Nanobody design against a Mycobacteriales ANTAR domain-containing protein

The target is an ANTAR domain-containing protein from Mycobacteriales, or possibly one domain of it: MIVVSDRLLDDTGTVTGTAGYYIDVTDTFAEHRREVIADALPEVFEDRAVIEQLKGILMYVYRISADRAFDVLRWRSQETNTKLRDLAARIVTELDTLPPGPPASRSQFDHLLLTAHERIPRHTDRHTRPA

The starting nanobody, numbered sequentially along its chain, is: QVQLVESGGGLVQPGGSLRLSCAASGFTSSFFAMGWYRQAPGKQRELVARFFEVLSPEYADSVKGRFTISGDNAKNTVYLQMNSLKPEDTAVYYCNAIFFPSGGGGGIDNYWGQGTQVTVSS

Here is the predicted structure of the unmutated complex.
Amino acid sequence: MIVVSDRLLDDTGTVTGTAGYYIDVTDTFAEHRREVIADALPEVFEDRAVIEQLKGILMYVYRISADRAFDVLRWRSQETNTKLRDLAARIVTELDTLPPGPPASRSQFDHLLLTAHERIPRHTDRHTRPA
Amino acid sequence: QVQLVESGGGLVQPGGSLRLSCAASGFTSSFFAMGWYRQAPGKQRELVARFFEVLSPEYADSVKGRFTISGDNAKNTVYLQMNSLKPEDTAVYYCNAIFFPSGGGGGIDNYWGQGTQVTVSS
């Protein structure tokens, strides 16, 4: 049995409930349950996905936490009386109209991207011998 | 408890200048924004200028180029320099501060000052 649950957010970013679903080993019943939930899931995941994309961008641009990035979005949504999803989607759509950042910032991020795998802890690192 | 105390209002002739100050006390968490709204008789309260910890300052179109907002985070104080004042700037000016609650909870907290009168008249 596989259980997946997630929070439901409205367009203002407020939690309105929890969605959960089960994948049962009973073939026919599990398929009907899974099909109904799957039909609803793409819209919910798409709405959350664009908000999470924008949160990540805000975290980098402003050097703030994910929670503070979400707070910025909630503030702007409430201030403009605009659904959080619609605001986030519009901003993400218009990102390529902004001038590119300084070349040094891109080079620094490239280095992080290309080397981050080297800093993931390993179970066997305590046995590694330096040269 | 948070308190916001405005100062610097008064009577000034058209073309004159005033500098408003707002000092905040009683908060121990980061503020998100501090700024000024104004309300003229018979009108709705409108944003004038807003200083952010992280974002660039925000200005109403009607005051751009004439008003400048600045902040001193060490003193929890924001200032509004108002130059080239016009009779249309006559209003009560309210300081506003915006916090997010500690622990990342629910709503956005707004705090308001008592207001300071600005009158631009011959």

None of these binders has been made or assayed, so all structures and binding effects are predictions.

The first trial changes isoleucine 98 to valine and phenylalanine 100 to leucine in CDR3, for a large predicted loss. In the parent, the starting design, Ile98 rests on target Trp75 and Phe100 on target Arg68 and Asp71. The variant has no reliable pose, perhaps because the smaller side chains leave this surface poorly covered.

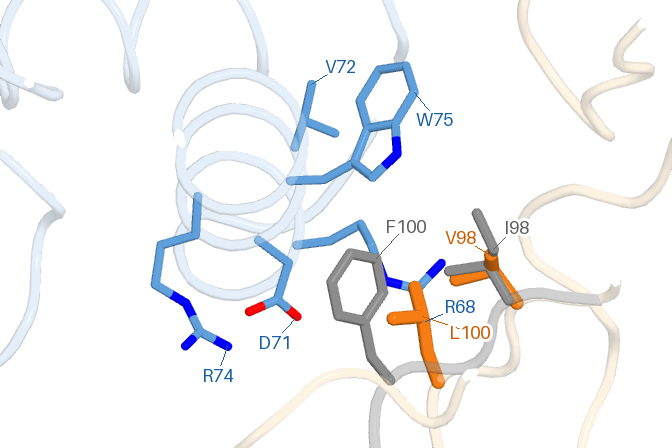
Isoleucine 98 to valine and phenylalanine 100 to leucine near target Arg68, Asp71 and Trp75, with old side chains gray, new ones orange and target residues blue. Here and below, any dashes link polar atoms that lie close in one sampled model; only those that persist from model to model count as bonds in the text.

Next come valine 54 to isoleucine and leucine 55 to tyrosine in CDR2, with phenylalanine 100 to leucine and isoleucine 108 to tyrosine in CDR3. The predicted loss is again large. The parent's Val54 and Leu55 meet target Tyr62, and Ile108 meets target Trp75, but the variant cannot be placed with confidence. Both trials share Leu100, which makes it a suspect without isolating it.

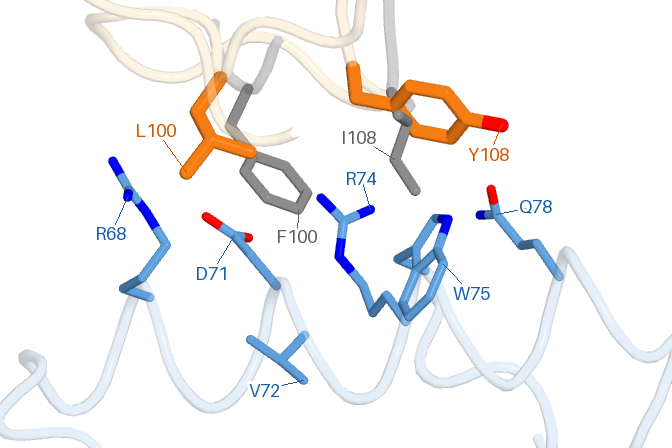
Phenylalanine 100 to leucine and isoleucine 108 to tyrosine near target Arg68, Asp71, Trp75 and Gln78.

Leucine 55 to asparagine, alone, gives a predicted loss and an uncertain pose. A polar amide is probably a poor replacement for the leucine against target Tyr62.

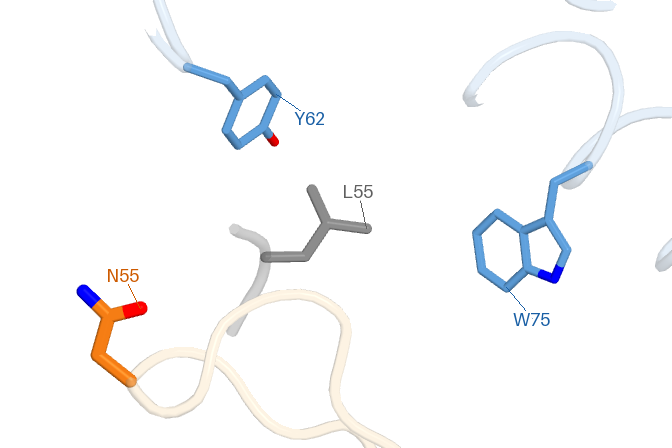
Leucine 55 to asparagine near target Tyr62 and Trp75.

Together, phenylalanine 32 to histidine, arginine 50 to alanine, leucine 55 to proline and glycine 106 to aspartate bring a large predicted loss. In the parent, Phe32 of CDR1 covers target Val72 and Trp75, Arg50 of CDR2 lies on Trp75 and forms a salt bridge with target Glu79, and the Gly106 backbone hydrogen-bonds to target Arg74. These contacts and that of Leu55 are all put at risk at once, and no dependable pose emerges.

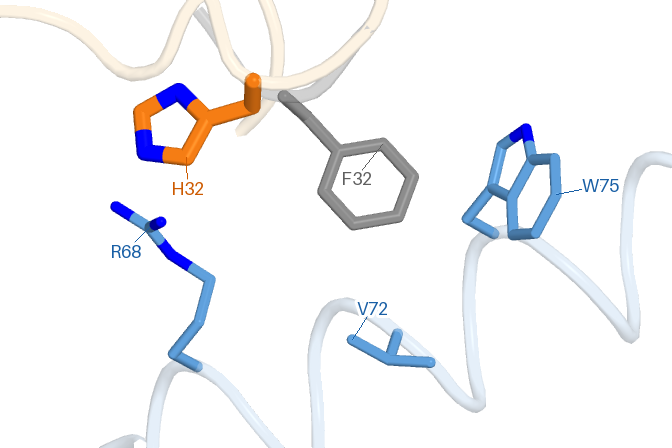
Phenylalanine 32 to histidine near target Arg68, Val72 and Trp75.

Leucine 55 to methionine yields a predicted gain and becomes the parent. Where leucine meets only target Tyr62, methionine also reaches Val72 and Trp75, and binder Phe100 picks up Trp75 too. The unbranched, flexible side chain seems to extend further across this hydrophobic patch.

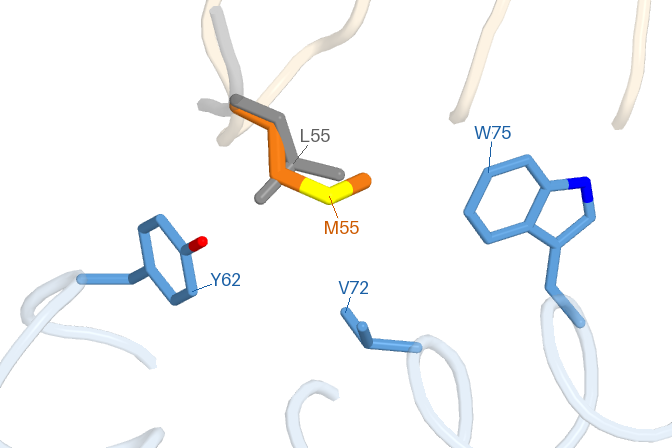
Leucine 55 to methionine among target Tyr62, Val72 and Trp75.

Another predicted gain follows from valine 54 to phenylalanine with glycine 103 to serine, and both carry forward. Val54 by now touches target Tyr62 and Ile64, and the larger ring keeps both while adding Val72. Binder Phe100 gains target Arg68 and Val72 but leaves Arg74, and Met55 gives up Val72. Position 103 in CDR3 has no lasting contact either way, so Phe54 is the likelier cause, though it is not tested alone.

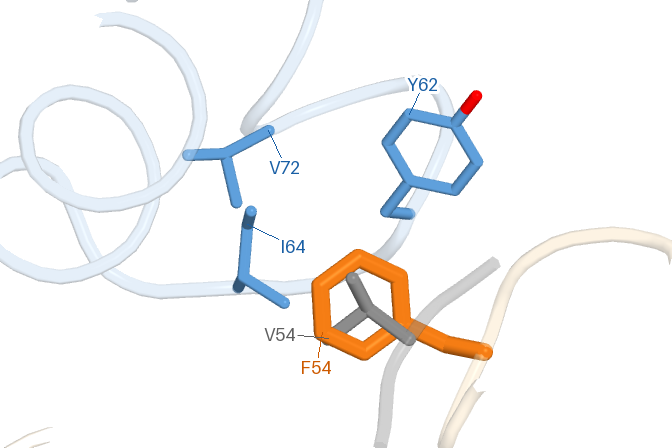
Valine 54 to phenylalanine beside target Tyr62, Ile64 and Val72.

Glycine 105 to glutamate in CDR3 leaves predicted binding essentially unchanged, and the parent stays. The glycine only grazes target Arg74, and the glutamate finds no steady partner despite its complementary charge.

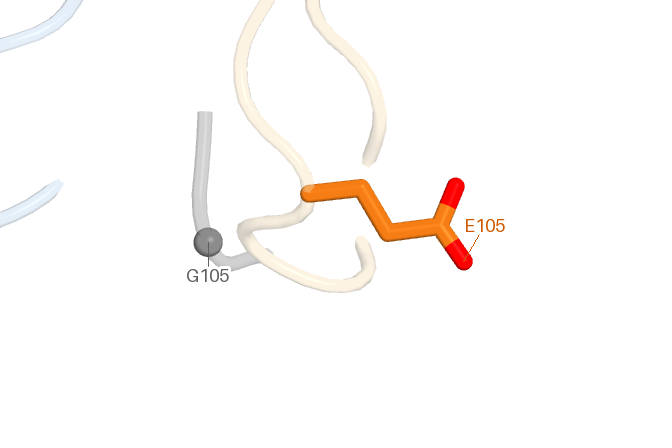
Glycine 105 to glutamate, with no target residue close enough to draw.

Pairing phenylalanine 32 to isoleucine with phenylalanine 54 to serine causes a large predicted loss. In the parent these rings together cover target Tyr62, Ile64, Val72 and Trp75. Removing both plausibly strips away too much hydrophobic packing, and the variant lacks a credible pose.

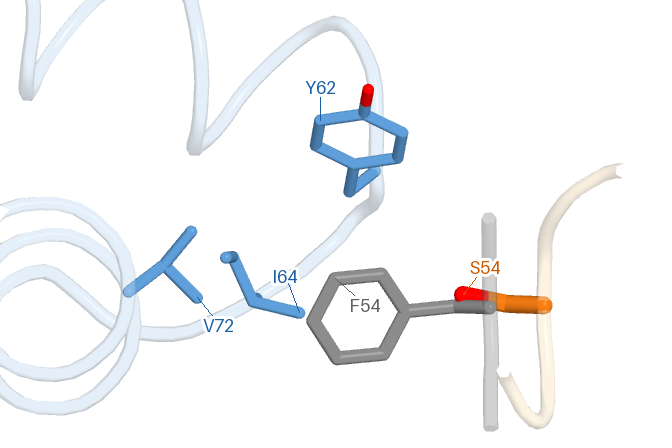
Phenylalanine 54 to serine near target Tyr62, Ile64 and Val72.

The next trial combines phenylalanine 54 to tyrosine, methionine 55 to phenylalanine, glutamate 58 to tyrosine and glycine 106 to tyrosine, at a large predicted loss. Tyr54 trades target Val72 for Arg68, while Phe55 adds Val72 and Trp75 to its contact with Tyr62. Tyr58 stays clear of the target, and position 106 still only brushes target Arg74. Binder Glu53 loses a salt bridge to target Arg68, and Phe100 loses Val72. Crowding by the adjacent rings is possible, but the contacts do not clearly explain so large a drop.

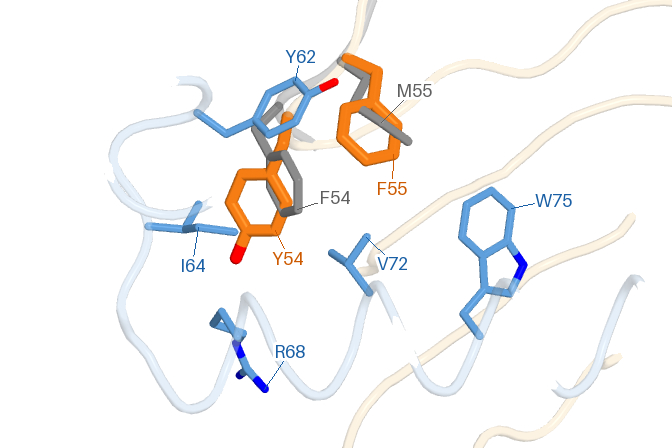
Phenylalanine 54 to tyrosine and methionine 55 to phenylalanine near target Tyr62, Ile64, Arg68, Val72 and Trp75.

With glycine 107 to serine in CDR3, there is no appreciable predicted change, and the parent is kept. The pose shifts, but both residues merely skim target Arg74.

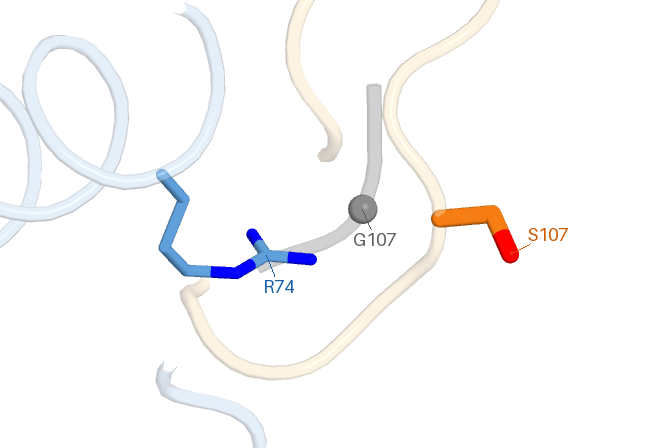
Glycine 107 to serine near target Arg74, with the parent laid onto the new pose.

Phenylalanine 54 to tyrosine, glycine 106 to aspartate, glycine 107 to aspartate and isoleucine 108 to glutamine are jointly neutral in the prediction and are not retained. Here Tyr54 keeps target Tyr62, Ile64 and Val72. Neither aspartate engages target Arg74, and Gln108 only grazes target Gln78, whereas isoleucine lies against Arg74, Trp75 and Gln78. The salt bridge from binder Glu53 disappears again, so neither its loss nor Tyr54 seems enough to explain the earlier drop.

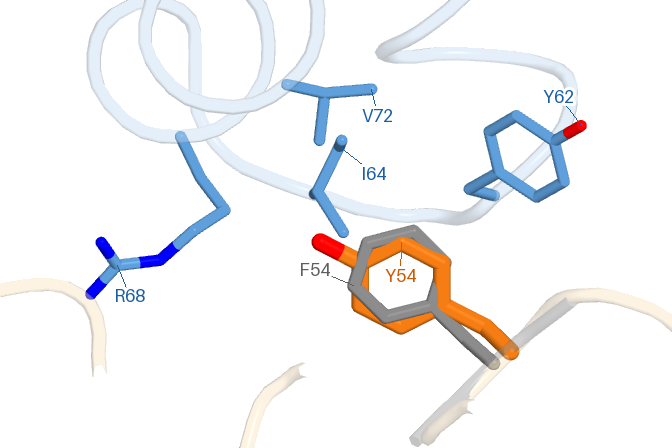
Phenylalanine 54 to tyrosine near target Tyr62, Ile64, Arg68 and Val72.

Reverting methionine 55 to leucine produces no clear predicted gain or loss, so methionine stays. Both contact only target Tyr62. With Phe54 now covering target Val72, the reach of methionine may matter less than it did beside valine.

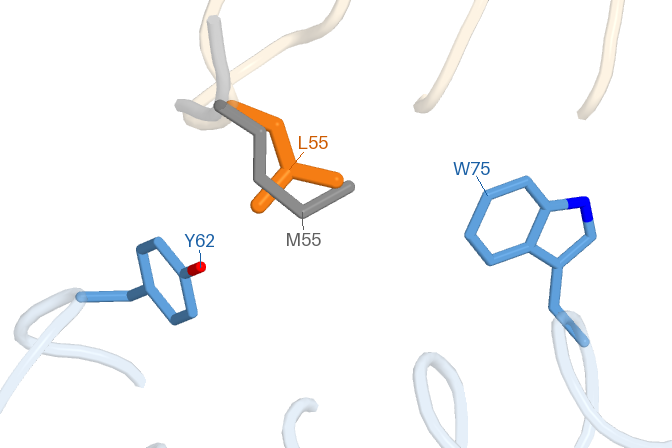
Methionine 55 to leucine near target Tyr62 and Trp75.

For phenylalanine 54 to serine with phenylalanine 100 to glycine, the prediction is a large loss. The parent's Phe54 covers the patch around target Tyr62, and its Phe100 spans target Arg68, Asp71, Val72 and Trp75. Serine and glycine offer little surface in their place, which probably explains why no trustworthy pose is found.

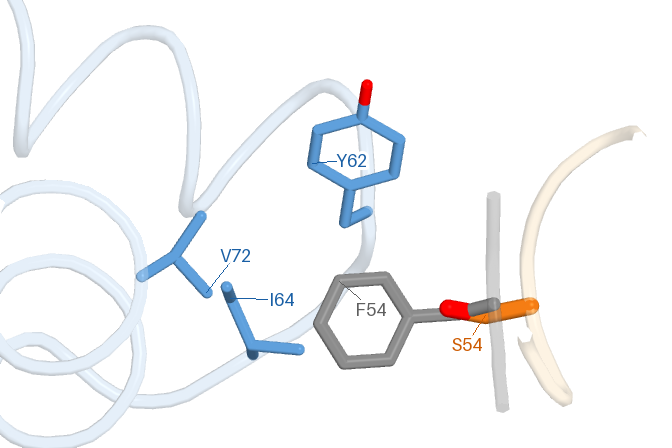
Phenylalanine 54 to serine beside target Tyr62, Ile64 and Val72.

Four CDR3 substitutions, isoleucine 98 to leucine, proline 101 to serine, serine 102 to aspartate and glycine 105 to tyrosine, leave predicted binding level and are set aside. Leu98 preserves the contact with target Trp75, positions 101 and 102 stay off the target, and Tyr105, like the glycine, hardly reaches target Arg74. Target Asp71 gains a hydrogen bond from the Gly107 backbone and packing from Ile108, without evident benefit.

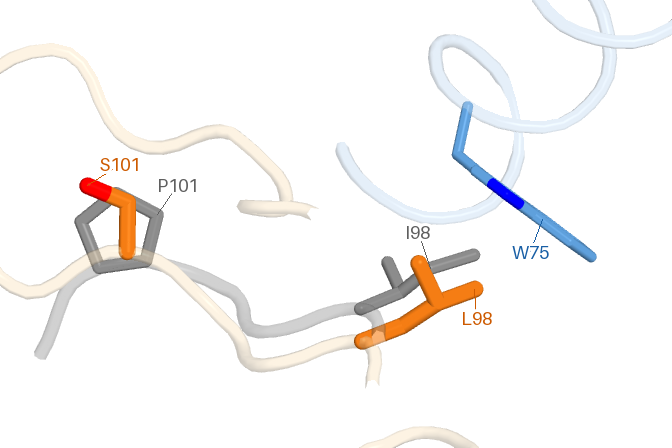
Isoleucine 98 to leucine and proline 101 to serine, shown with target Trp75.

Serine 30 to aspartate and phenylalanine 31 to leucine in CDR1, with isoleucine 98 to leucine and phenylalanine 99 to leucine in CDR3, deliver a predicted gain and form the new parent. Unlike the serine, Asp30 reaches target Arg68 and forms a salt bridge, while the one from binder Glu53 lapses. Leu98 stays on target Trp75, and positions 31 and 99 remain out of steady contact. Elsewhere, binder Glu58 pairs with target Arg76, Pro101 and Ile108 settle against target Asp71, and Phe54 loses target Val72. The new charge pairs may drive the gain, but no substitution is isolated.

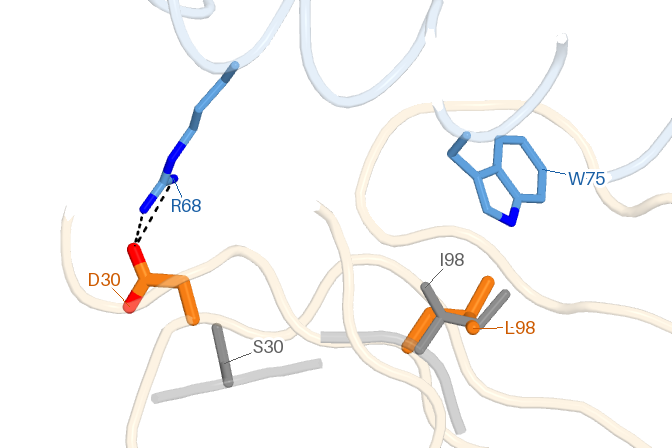
Serine 30 to aspartate and isoleucine 98 to leucine near target Arg68 and Trp75.

Methionine 55 to glutamate incurs a large predicted loss, and the parent stands. Methionine lies against target Tyr62, whereas the variant has no convincing pose. As with asparagine, a polar group appears unwelcome here, and burying a charge would be especially costly.

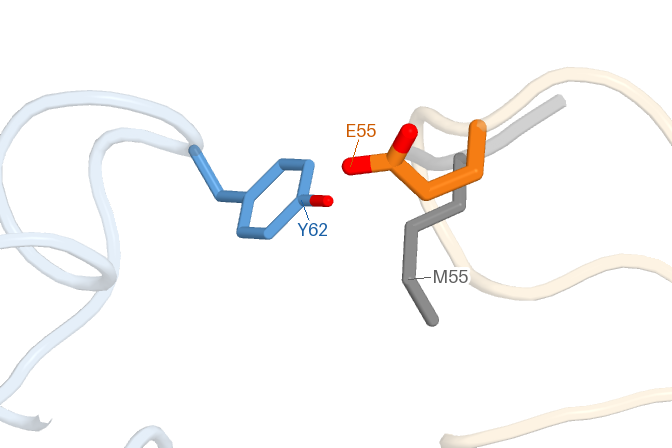
Methionine 55 to glutamate near target Tyr62.

The best design carries Asp30, Leu31, Phe54, Met55, Leu98, Leu99 and Ser103. It shows a large predicted gain over the start, with moderate confidence in its modelled interface. Its sequence is: QVQLVESGGGLVQPGGSLRLSCAASGFTSDLFAMGWYRQAPGKQRELVARFFEFMSPEYADSVKGRFTISGDNAKNTVYLQMNSLKPEDTAVYYCNALLFPSSGGGGIDNYWGQGTQVTVSS

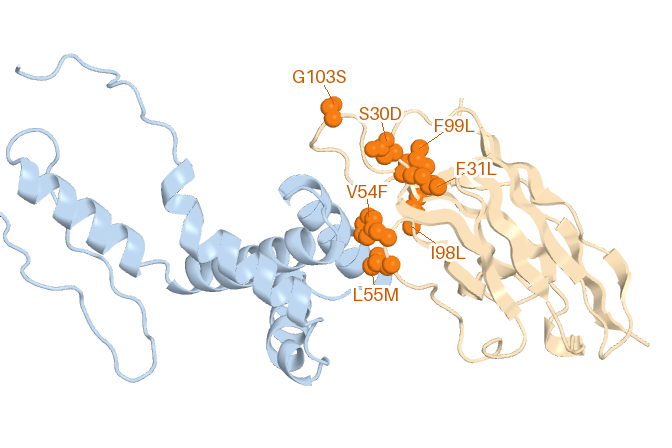
The final complex, with the target pale blue, the binder pale orange and side chains that differ from the start as orange spheres.

The predictions favor hydrophobic coverage of the target's helical Tyr62, Val72 and Trp75 and its loop residue Ile64. Binder Phe32, Phe52, Leu98 and Ile108 gather around Trp75, and Phe100 lies across target Arg68, Asp71 and Val72. Position 54 suits an aromatic ring, position 55 methionine or, beside Phe54, leucine, and position 98 leucine or isoleucine. Around this core, the predictions favor complementary polar partners: binder Asp30 for target Arg68, Glu58 for target Arg76, and Arg50 and framework Tyr37 for target Glu79.

The clearest thing to avoid is a polar or charged residue at binder position 55. Replacing Phe32 or Phe100, or shrinking Phe54, also accompanies large predicted losses, though always alongside other substitutions. Binder positions 105 to 107 tolerate several changes, but acids placed there form no steady pair with target Arg74 and bring no predicted gain.